Mutating a nanobody against a (2Fe-2S)-binding protein

The site on this (2Fe-2S)-binding protein from a Gracilibacteria bacterium consists mostly of loops, with nonpolar side chains interspersed among acidic ones. A binder must cover the greasy surfaces while leaving the carboxylates either water or a polar partner.

Target sequence: MTQLRIENNKGELIKEVPIDVGRVLLSQLESHDIEIPNACRTGMCAACMCKIVSGSEHVIKNLRGEPAFPLGEDEVMTCIAGVKETDETIVLQTLYE

Starting nanobody: QVQLVETGGGLVQAGGSLRLSCVASGGTSSILIIGWFRQAPGKERDFVAGIRPVDDRTYYQDSVKGRFTISRDNAKNTVYLQMNSLKPEDTAVYYCKAFRRPSSSKYDVDDVWGRGTLVTVSS

Modelled complex:
């Protein structure tokens, strides 16, 4: 089963969860009790941002909206981003723990 | 709790420069990201620039990239916006905004706005 791997900002595993295509990352993570800072939930504030450690080519950065400012290739706003179907594990790191 | 105070606004001719300051007080270690928005007359507030305190990663709206520089002085709890090559379309009220984690919840984030500082760029 393909996994979404969430690490803290030190690279330590928080949780691995099944990929849910078509849902925004923030909602997927919350459904598994992984809490990410968020405020606007519309891609404007960057509070929900995570770092993509691997699998960035399988991340849809604009599933439910557009970022308000340009993101780096390894950055994702989890409140508007999703994932494509893939055989590879996607690894995200939180910015704040 | 967190309070933000902007200074440095004023009237400047096109091509000129200004430096805005945003001084943060009251629990500043809880700030996750801080930056600047601006509101021109009759328009909505638009993002200008931001900085993440954890690693000083900076972000810029395309229209200001190369002209504006955001920076931070951690010792003074101050965020700066150096605005160069100013244009009349940069005229707006500039607001400092921070996103912070409240002490009562490690998962919630709320936002804090300053009262704003007016920048007028004349041609």

All structures and outcomes here are computed rather than measured, reflecting how a structure prediction model rates each variant's interface. Numbering is sequential along each chain, with no antibody scheme. Mutations are always in the nanobody, and each candidate is made from and compared with the reference, the best design so far.

Candidate 1 puts tyrosine in place of Leu32, which rests against target Tyr96, and tryptophan in place of Tyr59, which touches target Met49 and Phe69 and hydrogen-bonds to Glu75. It is predicted to bind worse. No reliable pose emerges, but losing the hydroxyl at position 59 may cost the hydrogen bond.

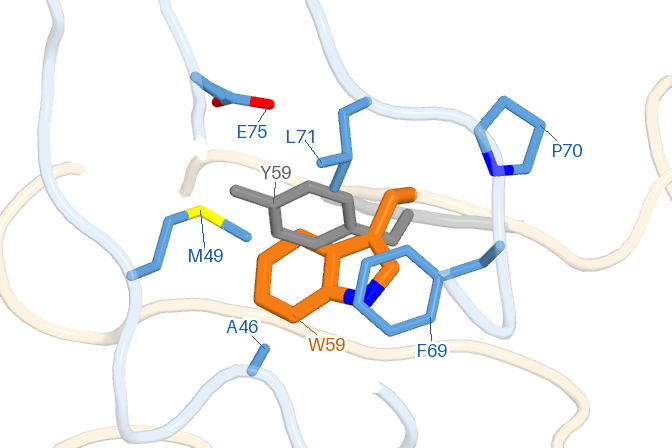
Tryptophan (orange) in place of Tyr59 (gray), overlaid on the reference pose near target Met49, Phe69 and Glu75 (blue). Only one of the repeated predictions is pictured each time, with dashes for its possible hydrogen bonds; the discussion ignores those that don't recur across predictions.

Candidate 2 has isoleucine in place of Leu32 and tyrosine in place of Arg52, which forms a salt bridge with target Glu75 and touches Leu95. Predicted affinity falls. The new contacts are uncertain, though a neutral tyrosine cannot preserve the charge pair.

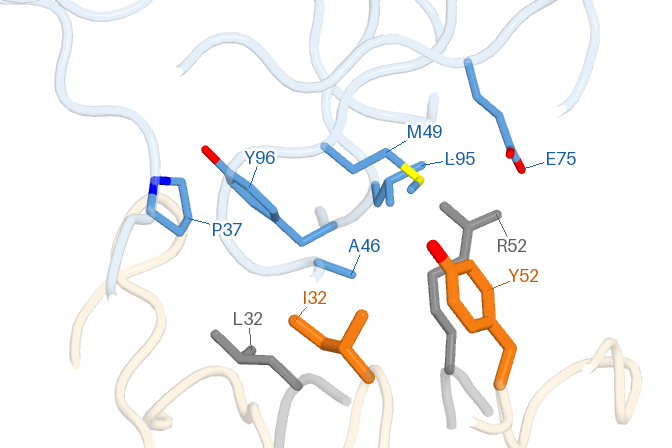
Ile32 and Tyr52, with target Glu75, Leu95 and Tyr96.

Candidate 3 combines serine in place of Leu32 with glutamine in place of Arg101, which grazes target Pro37 and Tyr96. The result is a predicted loss. Placement is unclear, but serine may be too small and polar to cover the target's Tyr96 ring.

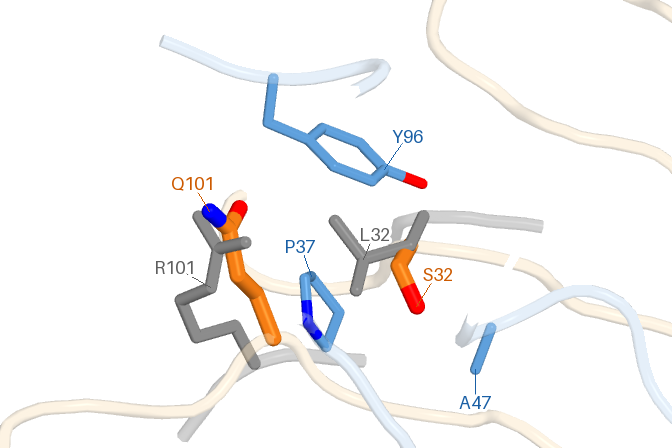
Ser32 and Gln101, with target Pro37 and Tyr96.

Candidate 4 carries glycine in place of the salt-bridging Arg52 and histidine in place of Phe99, a CDR3 residue lying against target Cys45. The pair is expected to hurt. Without a dependable pose, lost charge and weaker nonpolar packing are both plausible causes.

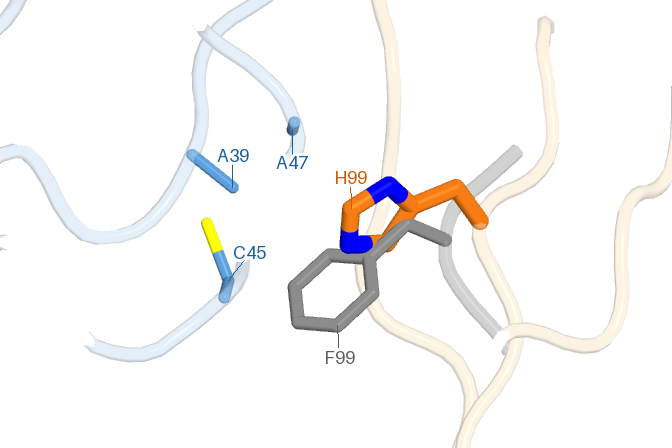
His99 on the reference pose, near target Cys45 and Ala47.

Candidate 5 puts lysine in place of Phe99 and aspartate in place of Arg101, changing the residues beside target Cys45 and Pro37 respectively. Predicted affinity drops. The geometry is unresolved, but charged groups probably suit these nonpolar neighbors poorly.

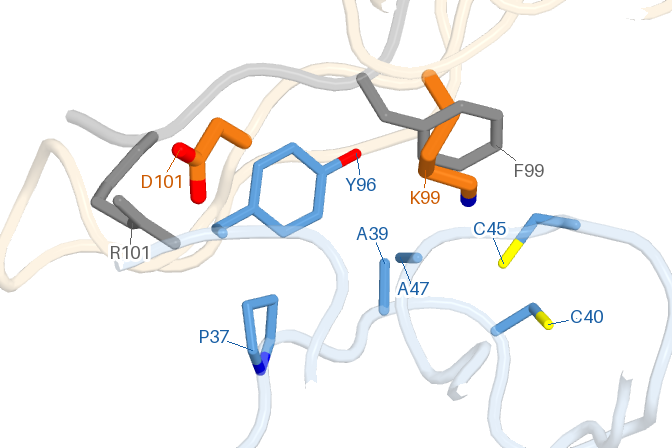
Lys99 and Asp101, with target Pro37, Cys45 and Tyr96.

Candidate 6 has tryptophan in place of both Arg101, which skims target Pro37, and Tyr107, which meets target Glu35. Predicted binding is about the same, so the reference stays. Trp101 settles against target Pro37, while Trp107 spans Glu35, Ile36 and Pro37. The wider contact brings no evident benefit.

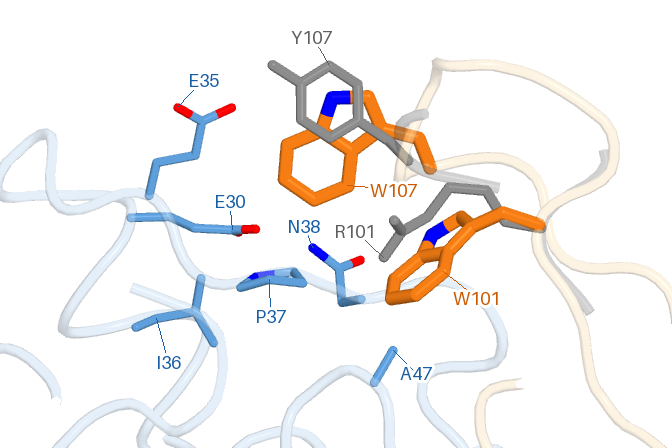
Trp101 and Trp107 near target Glu35, Ile36 and Pro37, with the reference overlaid.

Candidate 7 brings tyrosine in place of Leu32, methionine in place of Ile33, which touches target Ala46, and aspartate in place of Arg57, another salt-bridge partner of target Glu75. It is predicted to bind worse and has no clear pose. Repulsion between Asp57 and the target's carboxylate is one likely contributor.

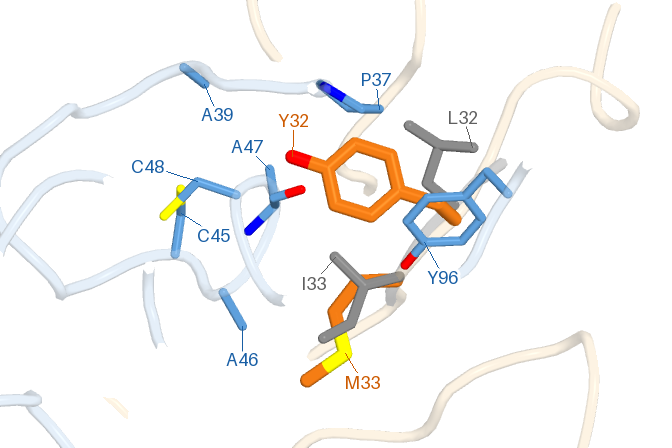
Tyr32 and Met33 on the reference pose, near target Ala46 and Tyr96.

Candidate 8 has alanine in place of Arg52 and leucine in place of Phe99, at the contacts with target Glu75 and Cys45. A predicted loss follows. The arrangement is uncertain, but alanine cannot form a salt bridge, and leucine offers less surface than the ring.

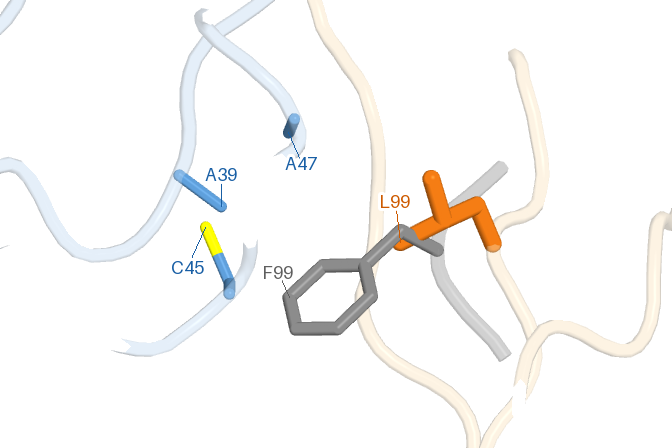
Leu99 on the reference pose, near target Cys45 and Ala47.

Candidate 9 pairs arginine in place of Leu32, beside target Tyr96, with leucine in place of Phe99, beside target Cys45. These mutations are expected to hurt. No trustworthy contacts distinguish the effect of the added charge from that of the missing ring.

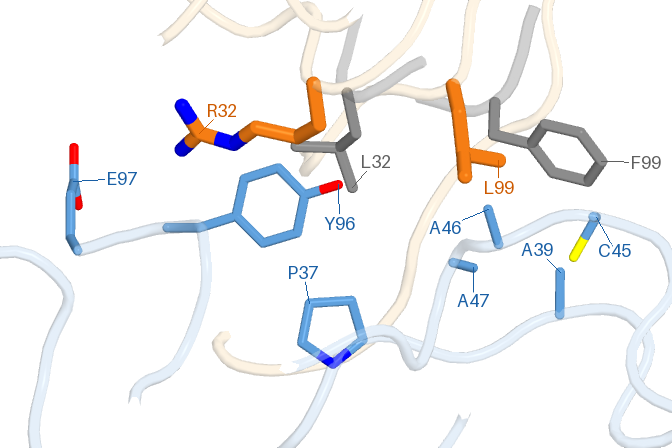
Arg32 and Leu99, with target Cys45 and Tyr96.

Candidate 10 puts isoleucine in place of Leu32, leucine in place of Arg52 and asparagine in place of Val109, which sits against target Ala39 and Ala47. Predicted affinity falls, and the pose is unsettled. Position 52 again loses its charge, and an amide may be a poor match for alanine methyl groups.

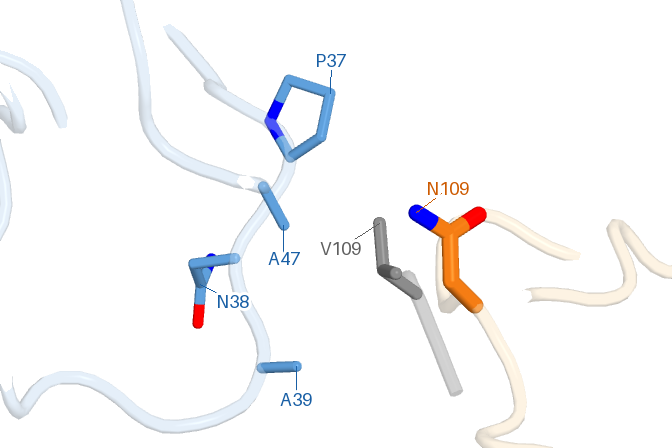
Asn109 on the reference pose, near target Ala39 and Ala47.

Candidate 11 has aspartate in place of Phe99, tryptophan in place of Tyr107 and methionine in place of Val109, altering contacts with target Cys45, Glu35 and the nearby alanines. It is predicted to bind worse, with no reliable placement. Since candidate 6 tolerates Trp107, suspicion falls on the other mutations, especially the acid.

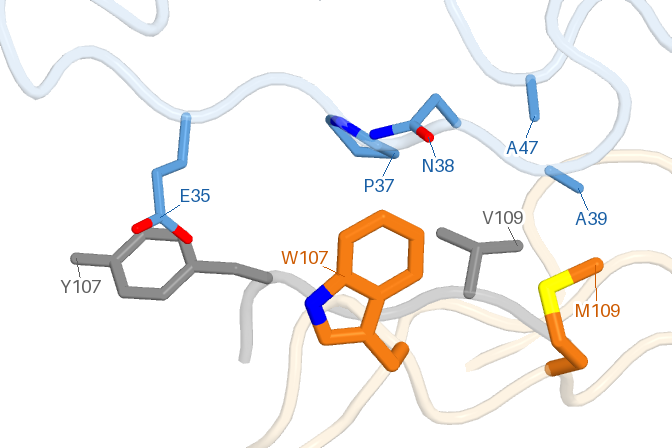
Trp107 and Met109 on the reference pose, near target Glu35 and Ala39.

Candidate 12 changes both cationic partners of target Glu75, with histidine in place of Arg52 and glycine in place of Arg57. This is a predicted loss. Contacts cannot be assigned, but a mostly neutral histidine is unlikely to replace either salt bridge.

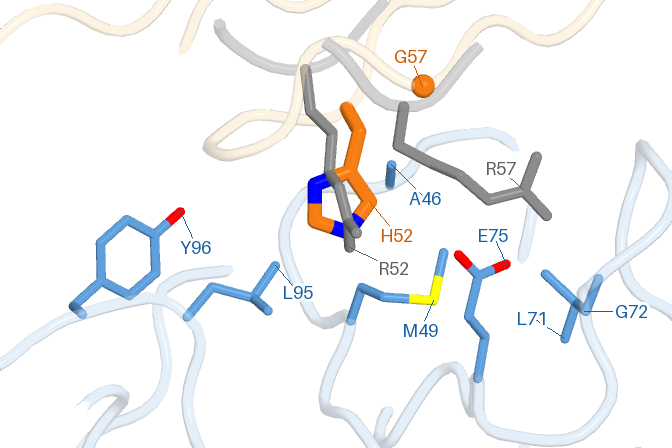
His52 and Gly57, with target Glu75 and Leu95.

Candidate 13 carries isoleucine in place of Ser30, which has no consistent target contact, plus leucine in place of Arg52 and lysine in place of Arg57, both facing target Glu75. Predicted affinity declines, and the pose is doubtful. Lysine keeps its position's charge, making Leu52 the likelier liability.

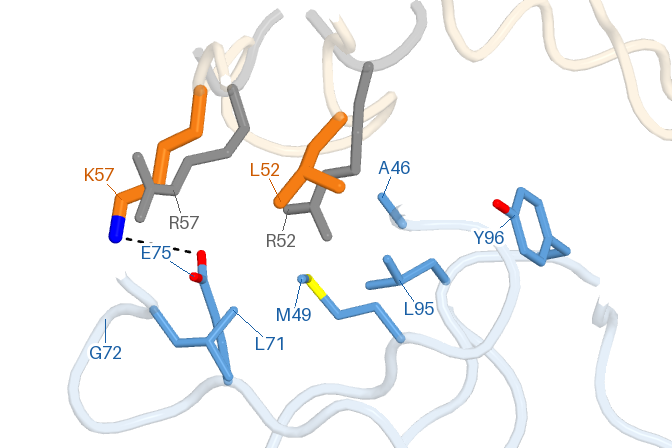
Leu52 and Lys57, with target Glu75 and Leu95.

Candidate 14 has phenylalanine in place of Leu32, beside target Tyr96, and lysine in place of Arg57, paired with target Glu75. It is predicted to bind better and becomes the reference. In a shifted pose, Phe32 reaches target Ala46, Met49 and Tyr96, and Lys57 forms salt bridges with target Asp74 and Glu75. Nanobody Ile33 and Phe99 now meet target Phe69, while Arg52 leaves target Leu95. Broader nonpolar packing with the positive charge preserved may explain the gain, though neither mutation is tested alone.

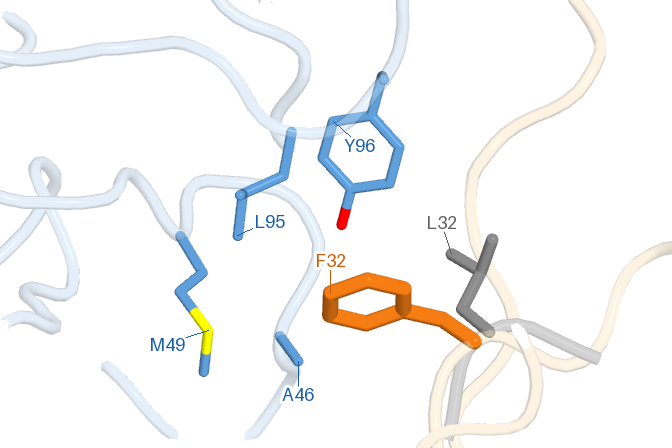
Phe32 near target Ala46, Met49 and Tyr96, with the earlier design overlaid.

Candidate 15 adds methionine in place of Ile33, now against target Phe69, and aspartate in place of Ser104, which makes no lasting contact. The combination is expected to hurt. No firm pose is available, but extra negative charge may be unwelcome near this acidic site.

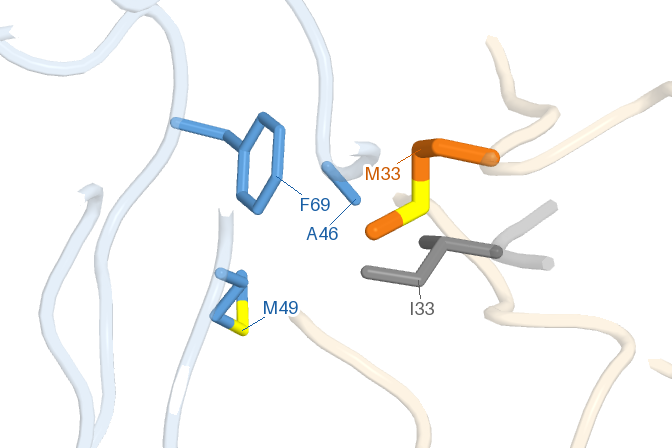
Met33, with target Ala46, Met49 and Phe69.

Candidate 16 puts isoleucine in place of Phe32, serine in place of Ile33 and glutamine in place of Tyr59. Together the old residues cover target Ala46, Met49, Tyr96 and Phe69 and hydrogen-bond to Glu75. Predicted affinity falls sharply. The new contacts are unknown, but stripping so much nonpolar surface probably undermines the interface.

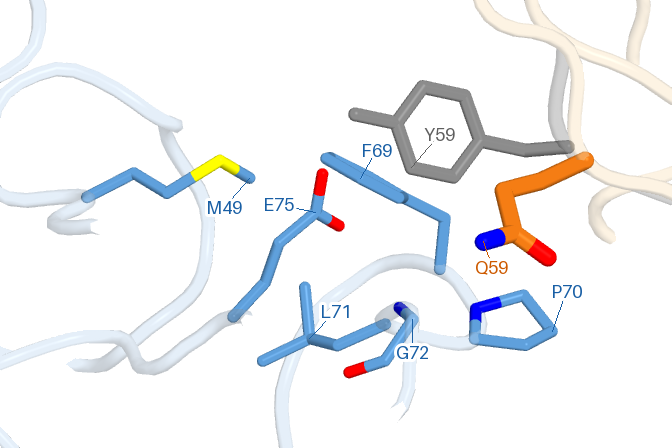
Gln59 on the reference pose, near target Phe69 and Glu75.

Candidate 17 has tyrosine in place of both Ile33 and Phe99, which share target Phe69, and arginine in place of Tyr107, now only brushing target Asn38 and Ala39. The predicted loss is large, with no convincing pose. Added bulk and hydroxyl groups may disturb the packing around target Phe69.

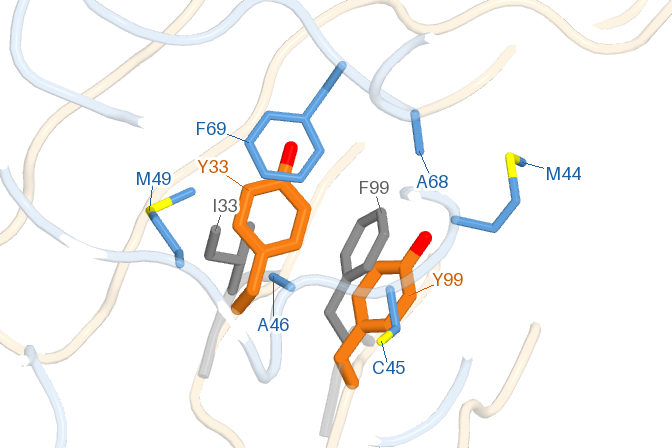
Tyr33 and Tyr99 on the reference pose, near target Cys45 and Phe69.

Candidate 18 combines methionine in place of Ile33, against target Phe69, with tyrosine in place of Ser103 and alanine in place of Asp108, neither of which regularly touches the target. It is predicted to bind far better and becomes the reference. Met33 stays on target Phe69, Tyr103 grazes target Glu97, and Ala108 rests against target Ala39. Trading an acid for a small nonpolar contact may help, but no mutation is isolated, and Met33 also appears in predicted losses.

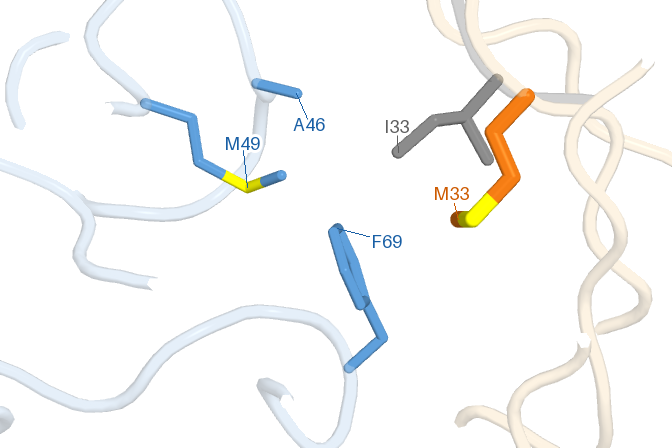
Met33, with target Ala46, Met49 and Phe69.

Candidate 18 is the best design overall, carrying Phe32, Met33, Lys57, Tyr103 and Ala108. It is predicted to bind far better than the start, with moderate confidence in the modelled interface.

Final sequence: QVQLVETGGGLVQAGGSLRLSCVASGGTSSIFMIGWFRQAPGKERDFVAGIRPVDDKTYYQDSVKGRFTISRDNAKNTVYLQMNSLKPEDTAVYYCKAFRRPYSSKYAVDDVWGRGTLVTVSS

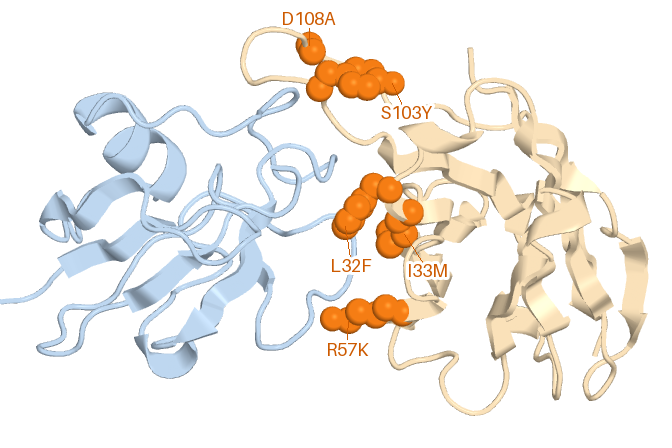
The final complex, with the target pale blue, the nanobody pale orange and mutated side chains as orange spheres.

The predictions favor a nonpolar core beside a positively charged anchor. Nanobody Phe32 covers target Ala46, Met49, Leu95 and Tyr96. Nanobody Met33, Phe47, Tyr59 and Phe99 gather around target Phe69, with Phe99 also on target Cys45. Target Glu75 appears best served by cations at nanobody positions 52 and 57 and a hydrogen bond from Tyr59. In CDR3, compact Pro102 and Ala108 meet target Pro37 and Ala39, while Lys97 and Arg101 hydrogen-bond to the target backbone and Ser105 to target Glu35.

The predictions disfavor designs that replace Arg52, Tyr59 or Phe99, add aspartates, or put small polar side chains at positions 32 and 33. Because every candidate combines mutations, these preferences for individual positions remain inferences.